The target is an archaeal transcription regulator's ligand-binding domain, of the AsnC/Lrp type; proteins of this family help control gene expression, often in amino-acid metabolism. The sequence may be one domain of the full protein. The binder is a nanobody, a single antibody domain that contacts its target mainly through three loops, CDR1, CDR2 and CDR3. Both chains are numbered sequentially from their first residue.

Target sequence: MAEAYVLINCDLGTEDGVIKELKSISGVSEVKGVFGVYDVIAKVNAPSESDIKKVIAKIRSMSSIKSSLTMMVIEGQGD

Starting binder sequence: QVQLQESGGGLVQPGGSLRLSCAASGTIFSLNDMGWYRQAPGKERELVASIEPIGFPVYAESVEGRFTISRDNVKNTLYLQMNSLKPEDTAMYYCRDRPNNSWGQGTQVTVSS

A model of the two together, with the target as the first chain:
């Protein structure tokens, strides 16, 4: 299983809707609103890195998302 | 003020290749999440490919394996290499600076026999 965290900025006032929509995407296992430079963090799990990219493409196609930063998890580190 | 100028579009035969460029100014390009979008007549504008400031390209399923997005943070230029072009790729292609919601004027790509 591959794993990634995605930091997300969205249009002002759309955070709740973005969180709800993110939770409906297959492969998105956690979604949290956060304080700071970003508005939302999402955890993504999929069988492979190429499958992770497909999930992230769906996330990035959402009209309310202004930008994202994707961090692929290094397998085994920090276990 | 962000300014985006696309170039490299044109008329090409099916199976051909084109390389689009988007020159950016008025922004700190190296910090920006960038995207290529396209709009065919009578259709909604759709995301073709996007790339985060430090890499990590993602693609629409319809272009996966045929198109490659890249960026040159020294030249402040976004690229889209389009290979194995099909008639359904015919559209106006737009560069977008996603955080600033800024768009270029577009460059036409026409794929026809």
């Amino acid at each position: 299983m591959a794993e990634a965290y995605v930091l997300i900025n969205c249009d002002l006032g759309t955070e709740d809707g973005v969180i709800k929509e993110l939770k409906s995407i297959s492969g998105v296992s956690e979604v949290k609103g956060v304080f700071g430079v970003y508005d939302v963090i999402a955890k993504v799990n999929a069988p492979s890195e190429s499958d992770i990219k497909k999930v992230i493409a769906k996330i990035r196609s959402m009209s309310s998302i202004k930008s994202s930063l994707t961090m692929m998890v290094i397998e085994g580190q920090g276990d | 003020q962000v300014q985006l100028q696309e170039s490299g579009g044109g008329l090409v035969q099916p199976g051909g290749s084109l390389r689009l460029s988007c020159a950016a100014s008025g922004t700190i390009f190296s910090l920006n999440d960038m995207g290529w979008y396209r709009q065919a007549p009578g259709k909604e504008r759709e995301l073709v490919a996007s790339i985060e400031p430090i890499g990590f390209p993602v693609y629409a399923e319809s272009v996966e394996g045929r198109f490659t997005i890249s960026r040159d943070n020294v030249k402040n230029t976004l690229y889209l290499q389009m290979n194995s072009l099909k008639p359904e790729d015919t559209a106006m292609y737009y560069c977008r600076d996603r955080p600033n919601n800024s768009w270029g004027q577009g460059t036409q790509v026409t794929v026809s026999s």

The site on the target combines a helix, carrying K53, K54, I56, A57, R60 and S61, with strand residues K66, S67, S68, L69, T70 and M72, plus S63 and I65 in loops. It is a mixed surface: basic side chains, small polar ones and some greasy patches. All structures and outcomes here come from a computer model; nothing has been measured. For the starting binder, the model offers no placement on the target that can be trusted.

The parent sequence is the starting binder. A variant carries S50T, in CDR2, which adds a methyl group but keeps the hydroxyl. With no reliable placement, nothing can be said about what S50 touches. Does the extra bulk help?

Result: The variant comes out behind in the prediction, and the parent sequence stays. T50 has no trustworthy placement either, so contacts cannot explain the drop.

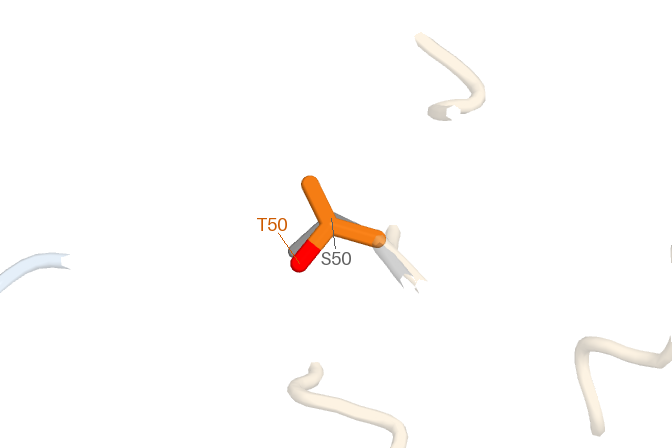
S50T in close-up, with the old side chain in gray and the new one in orange; no target residue (blue) is close enough to be drawn. These views use one predicted model apiece and draw its polar contacts as dashes; the text follows the consensus of the predictions, so the two can differ.

Next is Y59D, near the end of CDR2, on the same parent sequence. A large aromatic side chain gives way to a small, negatively charged one, and the old residue's contacts are again unknown. What does the charge do?

Result: This variant comes out ahead in the prediction, and Y59D is carried forward. The binder now has a readable placement, yet D59 only grazes the target's A57. Direct contact therefore explains little; a general attraction between the acid and this basic surface is possible.

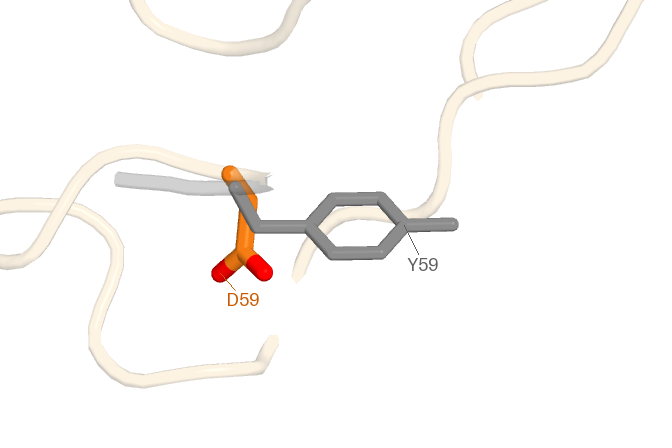
Y59D in close-up, with no target residue near enough to be drawn.

With D59 in the parent sequence, consider D33Y + D59I. D33, in CDR1, lies against the target's S67 and its side chain hydrogen-bonds to the backbone of S68; D59 grazes A57. Can two uncharged side chains replace two acids?

Result: Far behind in the prediction, so neither substitution is kept. The model no longer finds a reliable placement. Losing negative charge opposite a basic surface may contribute, but the pair cannot be separated.

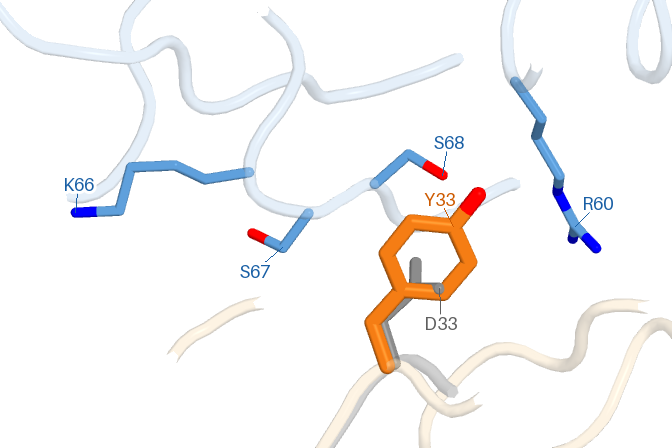
D33Y in close-up, with the target's R60, K66, S67 and S68.

Now S50M is tried on the parent sequence with D59. S50 hydrogen-bonds to the target's R60 through both its backbone and its side chain. Is a longer, greasier side chain a fair exchange?

Result: The prediction puts this variant far behind, with no dependable placement, and S50 is retained. Methionine's side chain cannot replace serine's hydrogen bond to R60, which may be part of the cost.

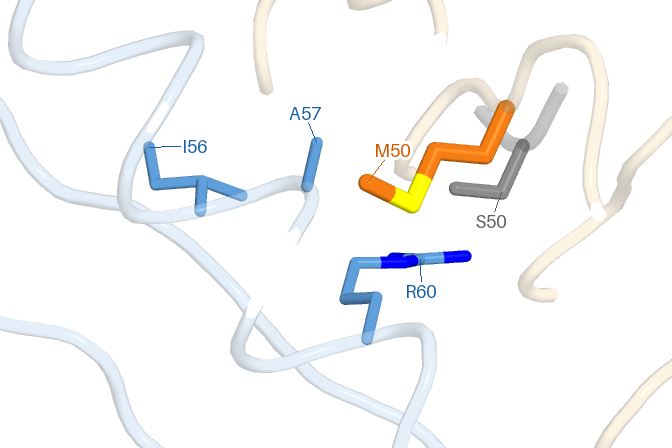
S50M in close-up, with the target's I56, A57 and R60.

E52Y + R98D changes CDR2 and CDR3 together. E52 forms a salt bridge with the target's R60, hydrogen-bonds to S68 and T70, including T70's backbone, and lies alongside L69. The side chain of R98 hydrogen-bonds to the backbone of R60. What happens when the acid leaves one loop and another appears in the other?

Result: The variant comes out far behind in the prediction, and the parent sequence is unchanged. No placement can be relied on. Tyrosine cannot form E52's salt bridge, a likely loss, though the share owed to R98D is unknown.

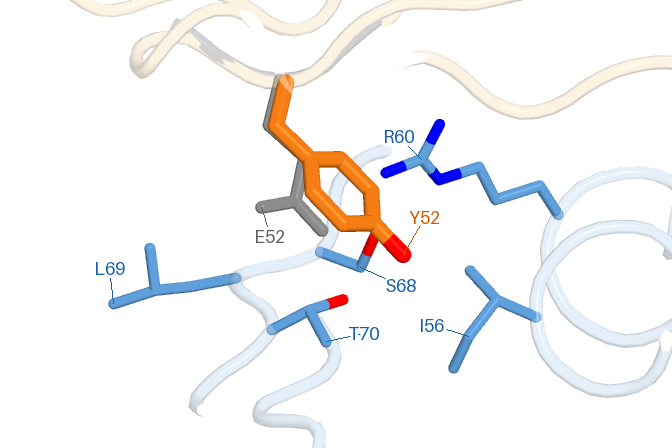
E52Y in close-up, laid onto the earlier design's pose, with the target's I56, R60, S68, L69 and T70.

F56V trims an aromatic residue in CDR2. F56 nestles among the target's K53, I56, T70 and M72, while its backbone hydrogen-bonds to R60. Is a smaller greasy side chain enough?

Result: It is not, by this model: the variant comes out behind in the prediction and F56 stays. The placement becomes unreliable. Valine offers less surface to cover that patch, which plausibly matters.

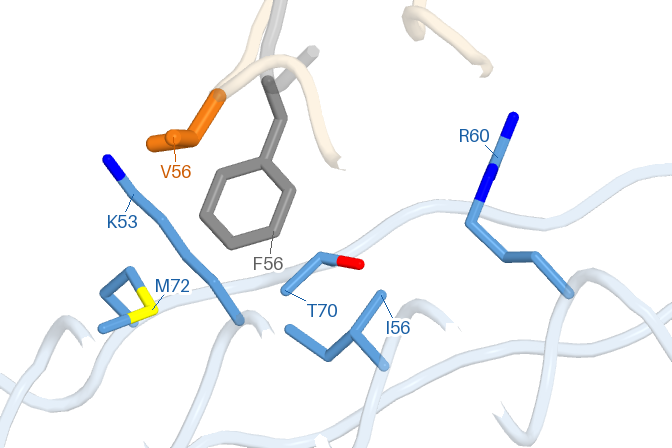
F56V in close-up, with the target's K53, I56, R60, T70 and M72.

E52S tests position 52 by itself. The glutamate still has its salt bridge to the target's R60 and its hydrogen bonds to S68 and T70. Can a short, neutral but polar side chain do the same work?

Result: Far behind in the prediction, and again without a trustworthy placement; E52 is kept. Here the loss belongs to this one substitution. Serine can hydrogen-bond but has no charge to pair with R60, a probable reason.

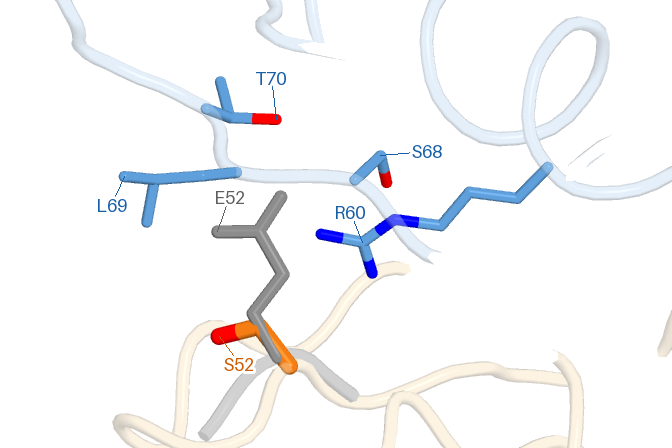
E52S in close-up, with the target's R60, S68, L69 and T70.

F56Q + D59F, both in CDR2, removes an aromatic ring at one position and adds one at another. F56 covers the target's K53, I56, T70 and M72; D59 grazes A57. Does it matter where the ring sits?

Result: The variant falls far behind in the prediction, and both original residues remain. No reliable placement survives. Polar glutamine is a poor match for the greasy part of F56's patch, but D59F may share the blame.

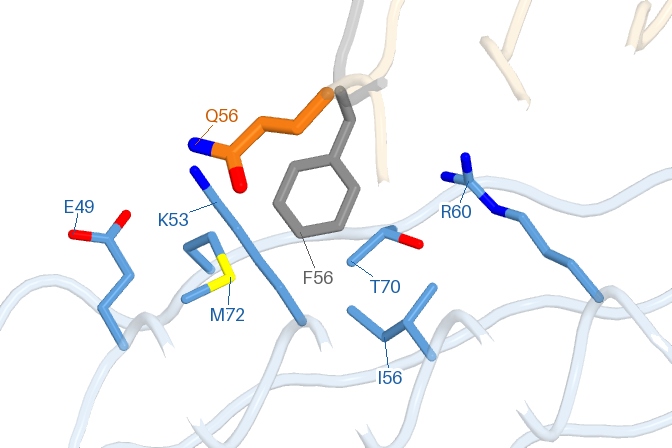
F56Q in close-up, with the target's E49, K53, I56, R60, T70 and M72.

R98F, in CDR3, replaces a long basic side chain with an aromatic one. R98's side chain hydrogen-bonds to the backbone of the target's R60. Is that bond worth more than a ring?

Result: The variant comes out ahead in the prediction, so R98F joins Y59D in the parent sequence. F98 rests against the target's K66. A broad aromatic face can cover the long lysine side chain, which may outweigh the lost hydrogen bond.

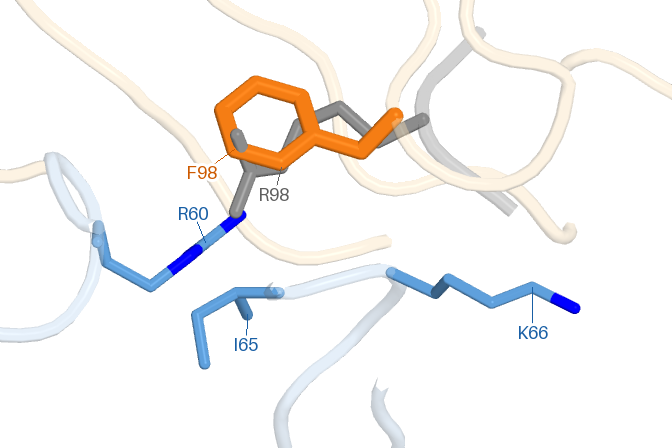
R98F in close-up, with the target's R60, I65 and K66.

In this new parent sequence, D33 forms a salt bridge with the target's R60, touches S67 and hydrogen-bonds to the backbone of S68. E52 hydrogen-bonds to S68 and T70 and lies along L69. The variant D33N + E52V keeps both side chains similar or smaller in size but removes their charges. Is shape enough?

Result: Far behind in the prediction; neither substitution is carried forward, and the placement is no longer dependable. The missing negative charge near R60 is a reasonable explanation, although the two effects cannot be divided.

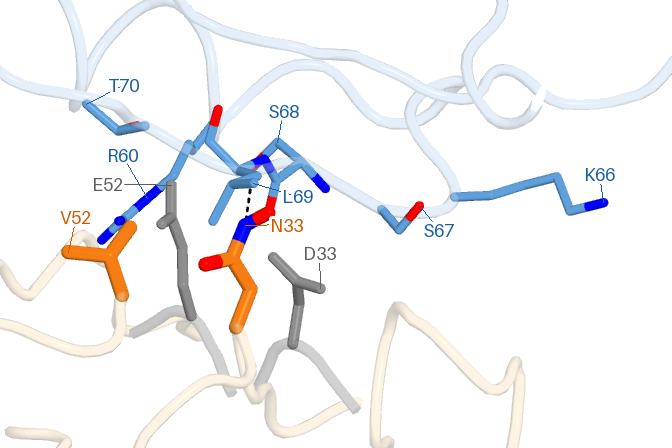
D33N and E52V in close-up, with the target's R60, K66, S67, S68, L69 and T70.

S50M returns, now as S50M + P53A, on the parent sequence with D59 and F98. In this setting S50 merely grazes the target's R60, and P53 grazes S68. Does methionine fare differently here?

Result: This variant comes out far ahead in the prediction, and both substitutions are carried forward. M50 lies against R60, while A53 has no steady contact. Elsewhere, R96 gains a hydrogen bond to the backbone of S63, and L47 leaves S61. Methionine's extra length probably helps cover R60, and S50 no longer had a hydrogen bond there to lose. Still, P53A's share is untested.

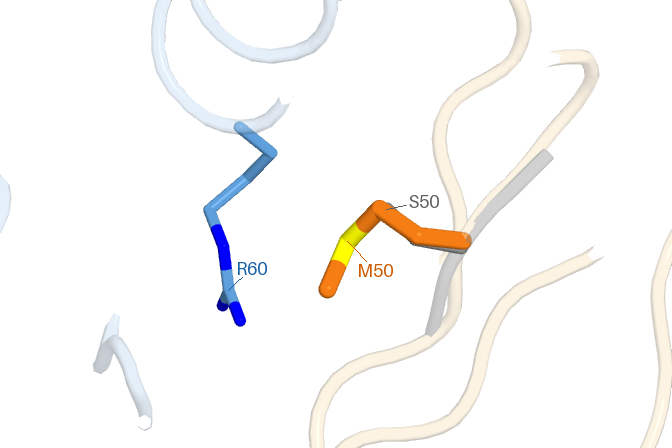
S50M in close-up, with the target's R60.

The parent sequence now holds M50, A53, D59 and F98. V58F enlarges a CDR2 residue that sits against the target's K53, I56 and A57. Does more greasy surface pay?

Result: The variant comes out far behind in the prediction, and V58 stays. F58 reaches K53, I56 and T70, but the neighboring F56 loses its contacts with K53, I56 and M72. The larger ring seems to take F56's room.

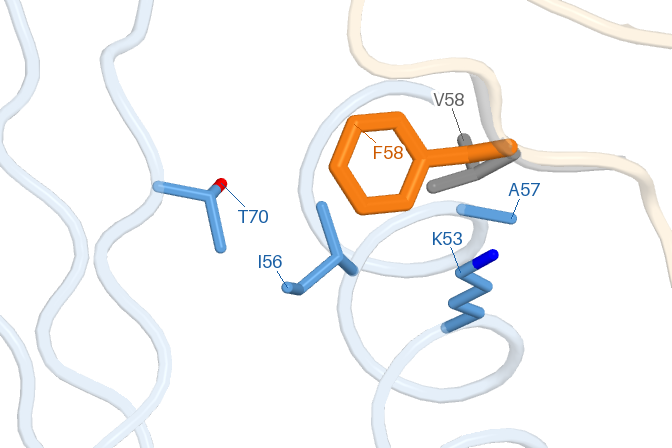
V58F in close-up, with the target's K53, I56, A57 and T70.

R96K + P99I alters CDR3. R96's side chain hydrogen-bonds to the backbone of the target's S63, and P99 grazes K66. Can one basic residue stand in for another while a greasy one is added?

Result: Far behind in the prediction, so both are dropped. The binder settles differently: K96 bonds to the backbone of K66, I99 meets L69, Y37 bonds to the backbone of R60, L47 touches A57 and M50 touches K53. In exchange, D33 loses its contacts with R60 and S67 and its bond to S68. These losses may outweigh the gains; neither substitution can be singled out.

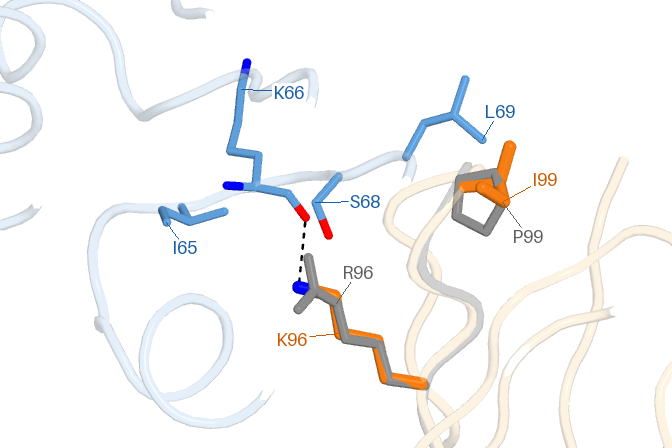
R96K and P99I in close-up, with the old binder laid onto the new pose and the target's I65, K66, S68 and L69.

P57I swaps a rigid CDR2 residue for a flexible, greasy one. P57 only brushes the target's K53. Does a residue at the margin matter?

Result: The variant comes out behind in the prediction, and P57 is retained. I57 brushes K53 just as before, so the contacts do not account for the drop.

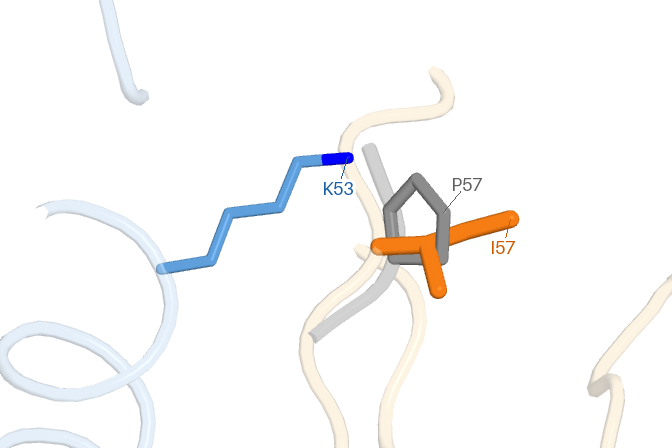
P57I in close-up, with the target's K53.

F56P revisits the aromatic position in CDR2, where F56 covers the target's K53, I56, T70 and M72. Can a compact, rigid residue hold the same patch?

Result: The prediction places it far behind, and F56 remains. P56 just grazes K53, and the binder shifts. Y37 gains a bond to the backbone of R60, L47 moves from R60 to A57, and M50 reaches K53, but D33 loses S67 and its bond to S68. Proline's small surface probably cannot fill the ring's place.

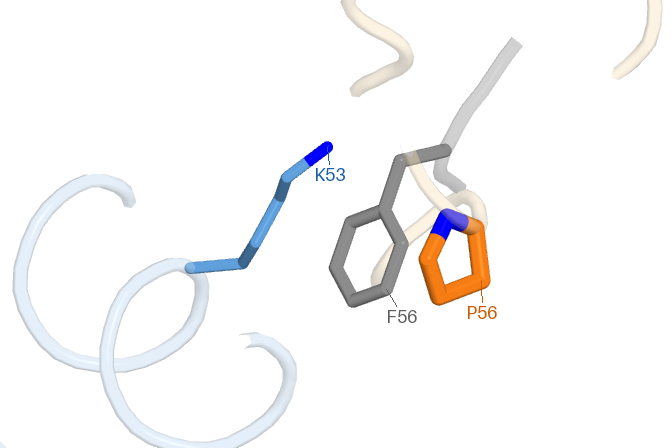
F56P in close-up, with the old binder laid onto the new pose and the target's K53.

D33S + V58K touches CDR1 and CDR2. D33 pairs with the target's R60 and bonds to the backbone of S68; V58 sits against K53, I56 and A57. How does the site take a lost acid and an added base?

Result: Far behind in the prediction, with no trustworthy placement, and the parent sequence stands. Both changes make the binder more positive against a basic surface, a likely handicap, but their effects are not separated.

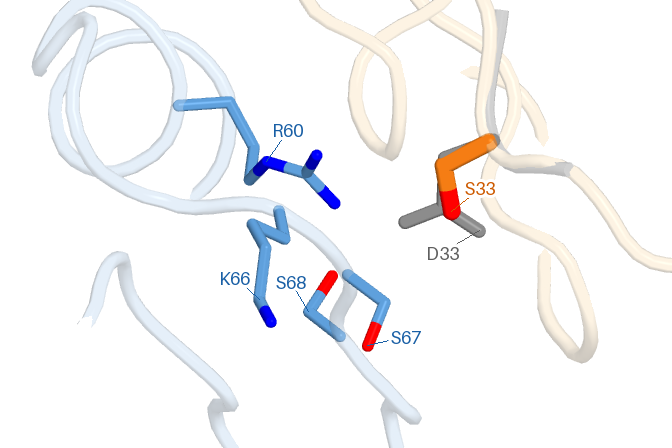
D33S in close-up, laid onto the earlier design's pose, with the target's R60, K66, S67 and S68.

The best sequence overall is therefore the one carrying S50M + P53A + Y59D + R98F. It comes out far ahead of the starting binder in the prediction, and its modelled interface is confident.

Final binder sequence: QVQLQESGGGLVQPGGSLRLSCAASGTIFSLNDMGWYRQAPGKERELVAMIEAIGFPVDAESVEGRFTISRDNVKNTLYLQMNSLKPEDTAMYYCRDFPNNSWGQGTQVTVSS

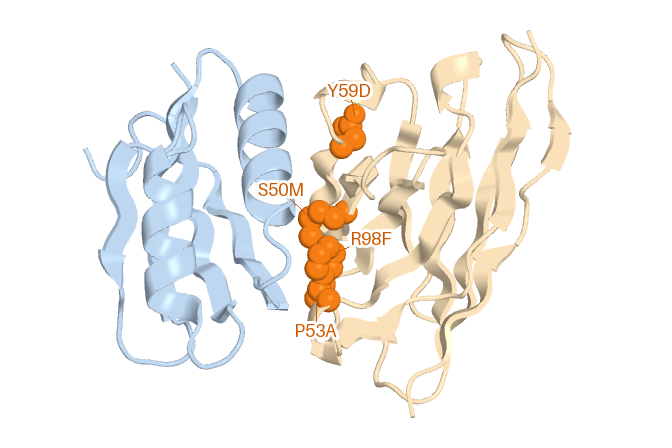
The whole final complex, with the target in pale blue, the binder in pale orange and the side chains that differ from the start as orange spheres.

For this target, the predictions favor acids in the binder facing R60 and the neighboring strand. Position 52 has the clearest case: glutamate bonds to S68 and T70, and serine alone is far worse. At 33, aspartate pairs with R60 and bonds to S68; every replacement fails, but always alongside another substitution. Aspartate at 59 helps by itself, though its contacts do not show why.

The greasy patch around I56 and M72 favors phenylalanine at 56, since valine, proline and, in company, glutamine all fall behind. Next to it, valine at 58 fits where phenylalanine crowds; lysine there fails only in combination. At 98, an aromatic ring against R60 and K66 is favored over arginine. Methionine at 50 lies against R60, but its value depends on context: it fails in one parent sequence and succeeds in another, together with P53A. L47 also rests on R60, and R96 bonds to the backbone of S63, though R96 is tested only jointly with P99.

What the predictions advise against is removing the acids at 33 and 52, shrinking the ring at 56, or crowding it from 58. Adding positive charge near K53 also looks unwise, with less certainty.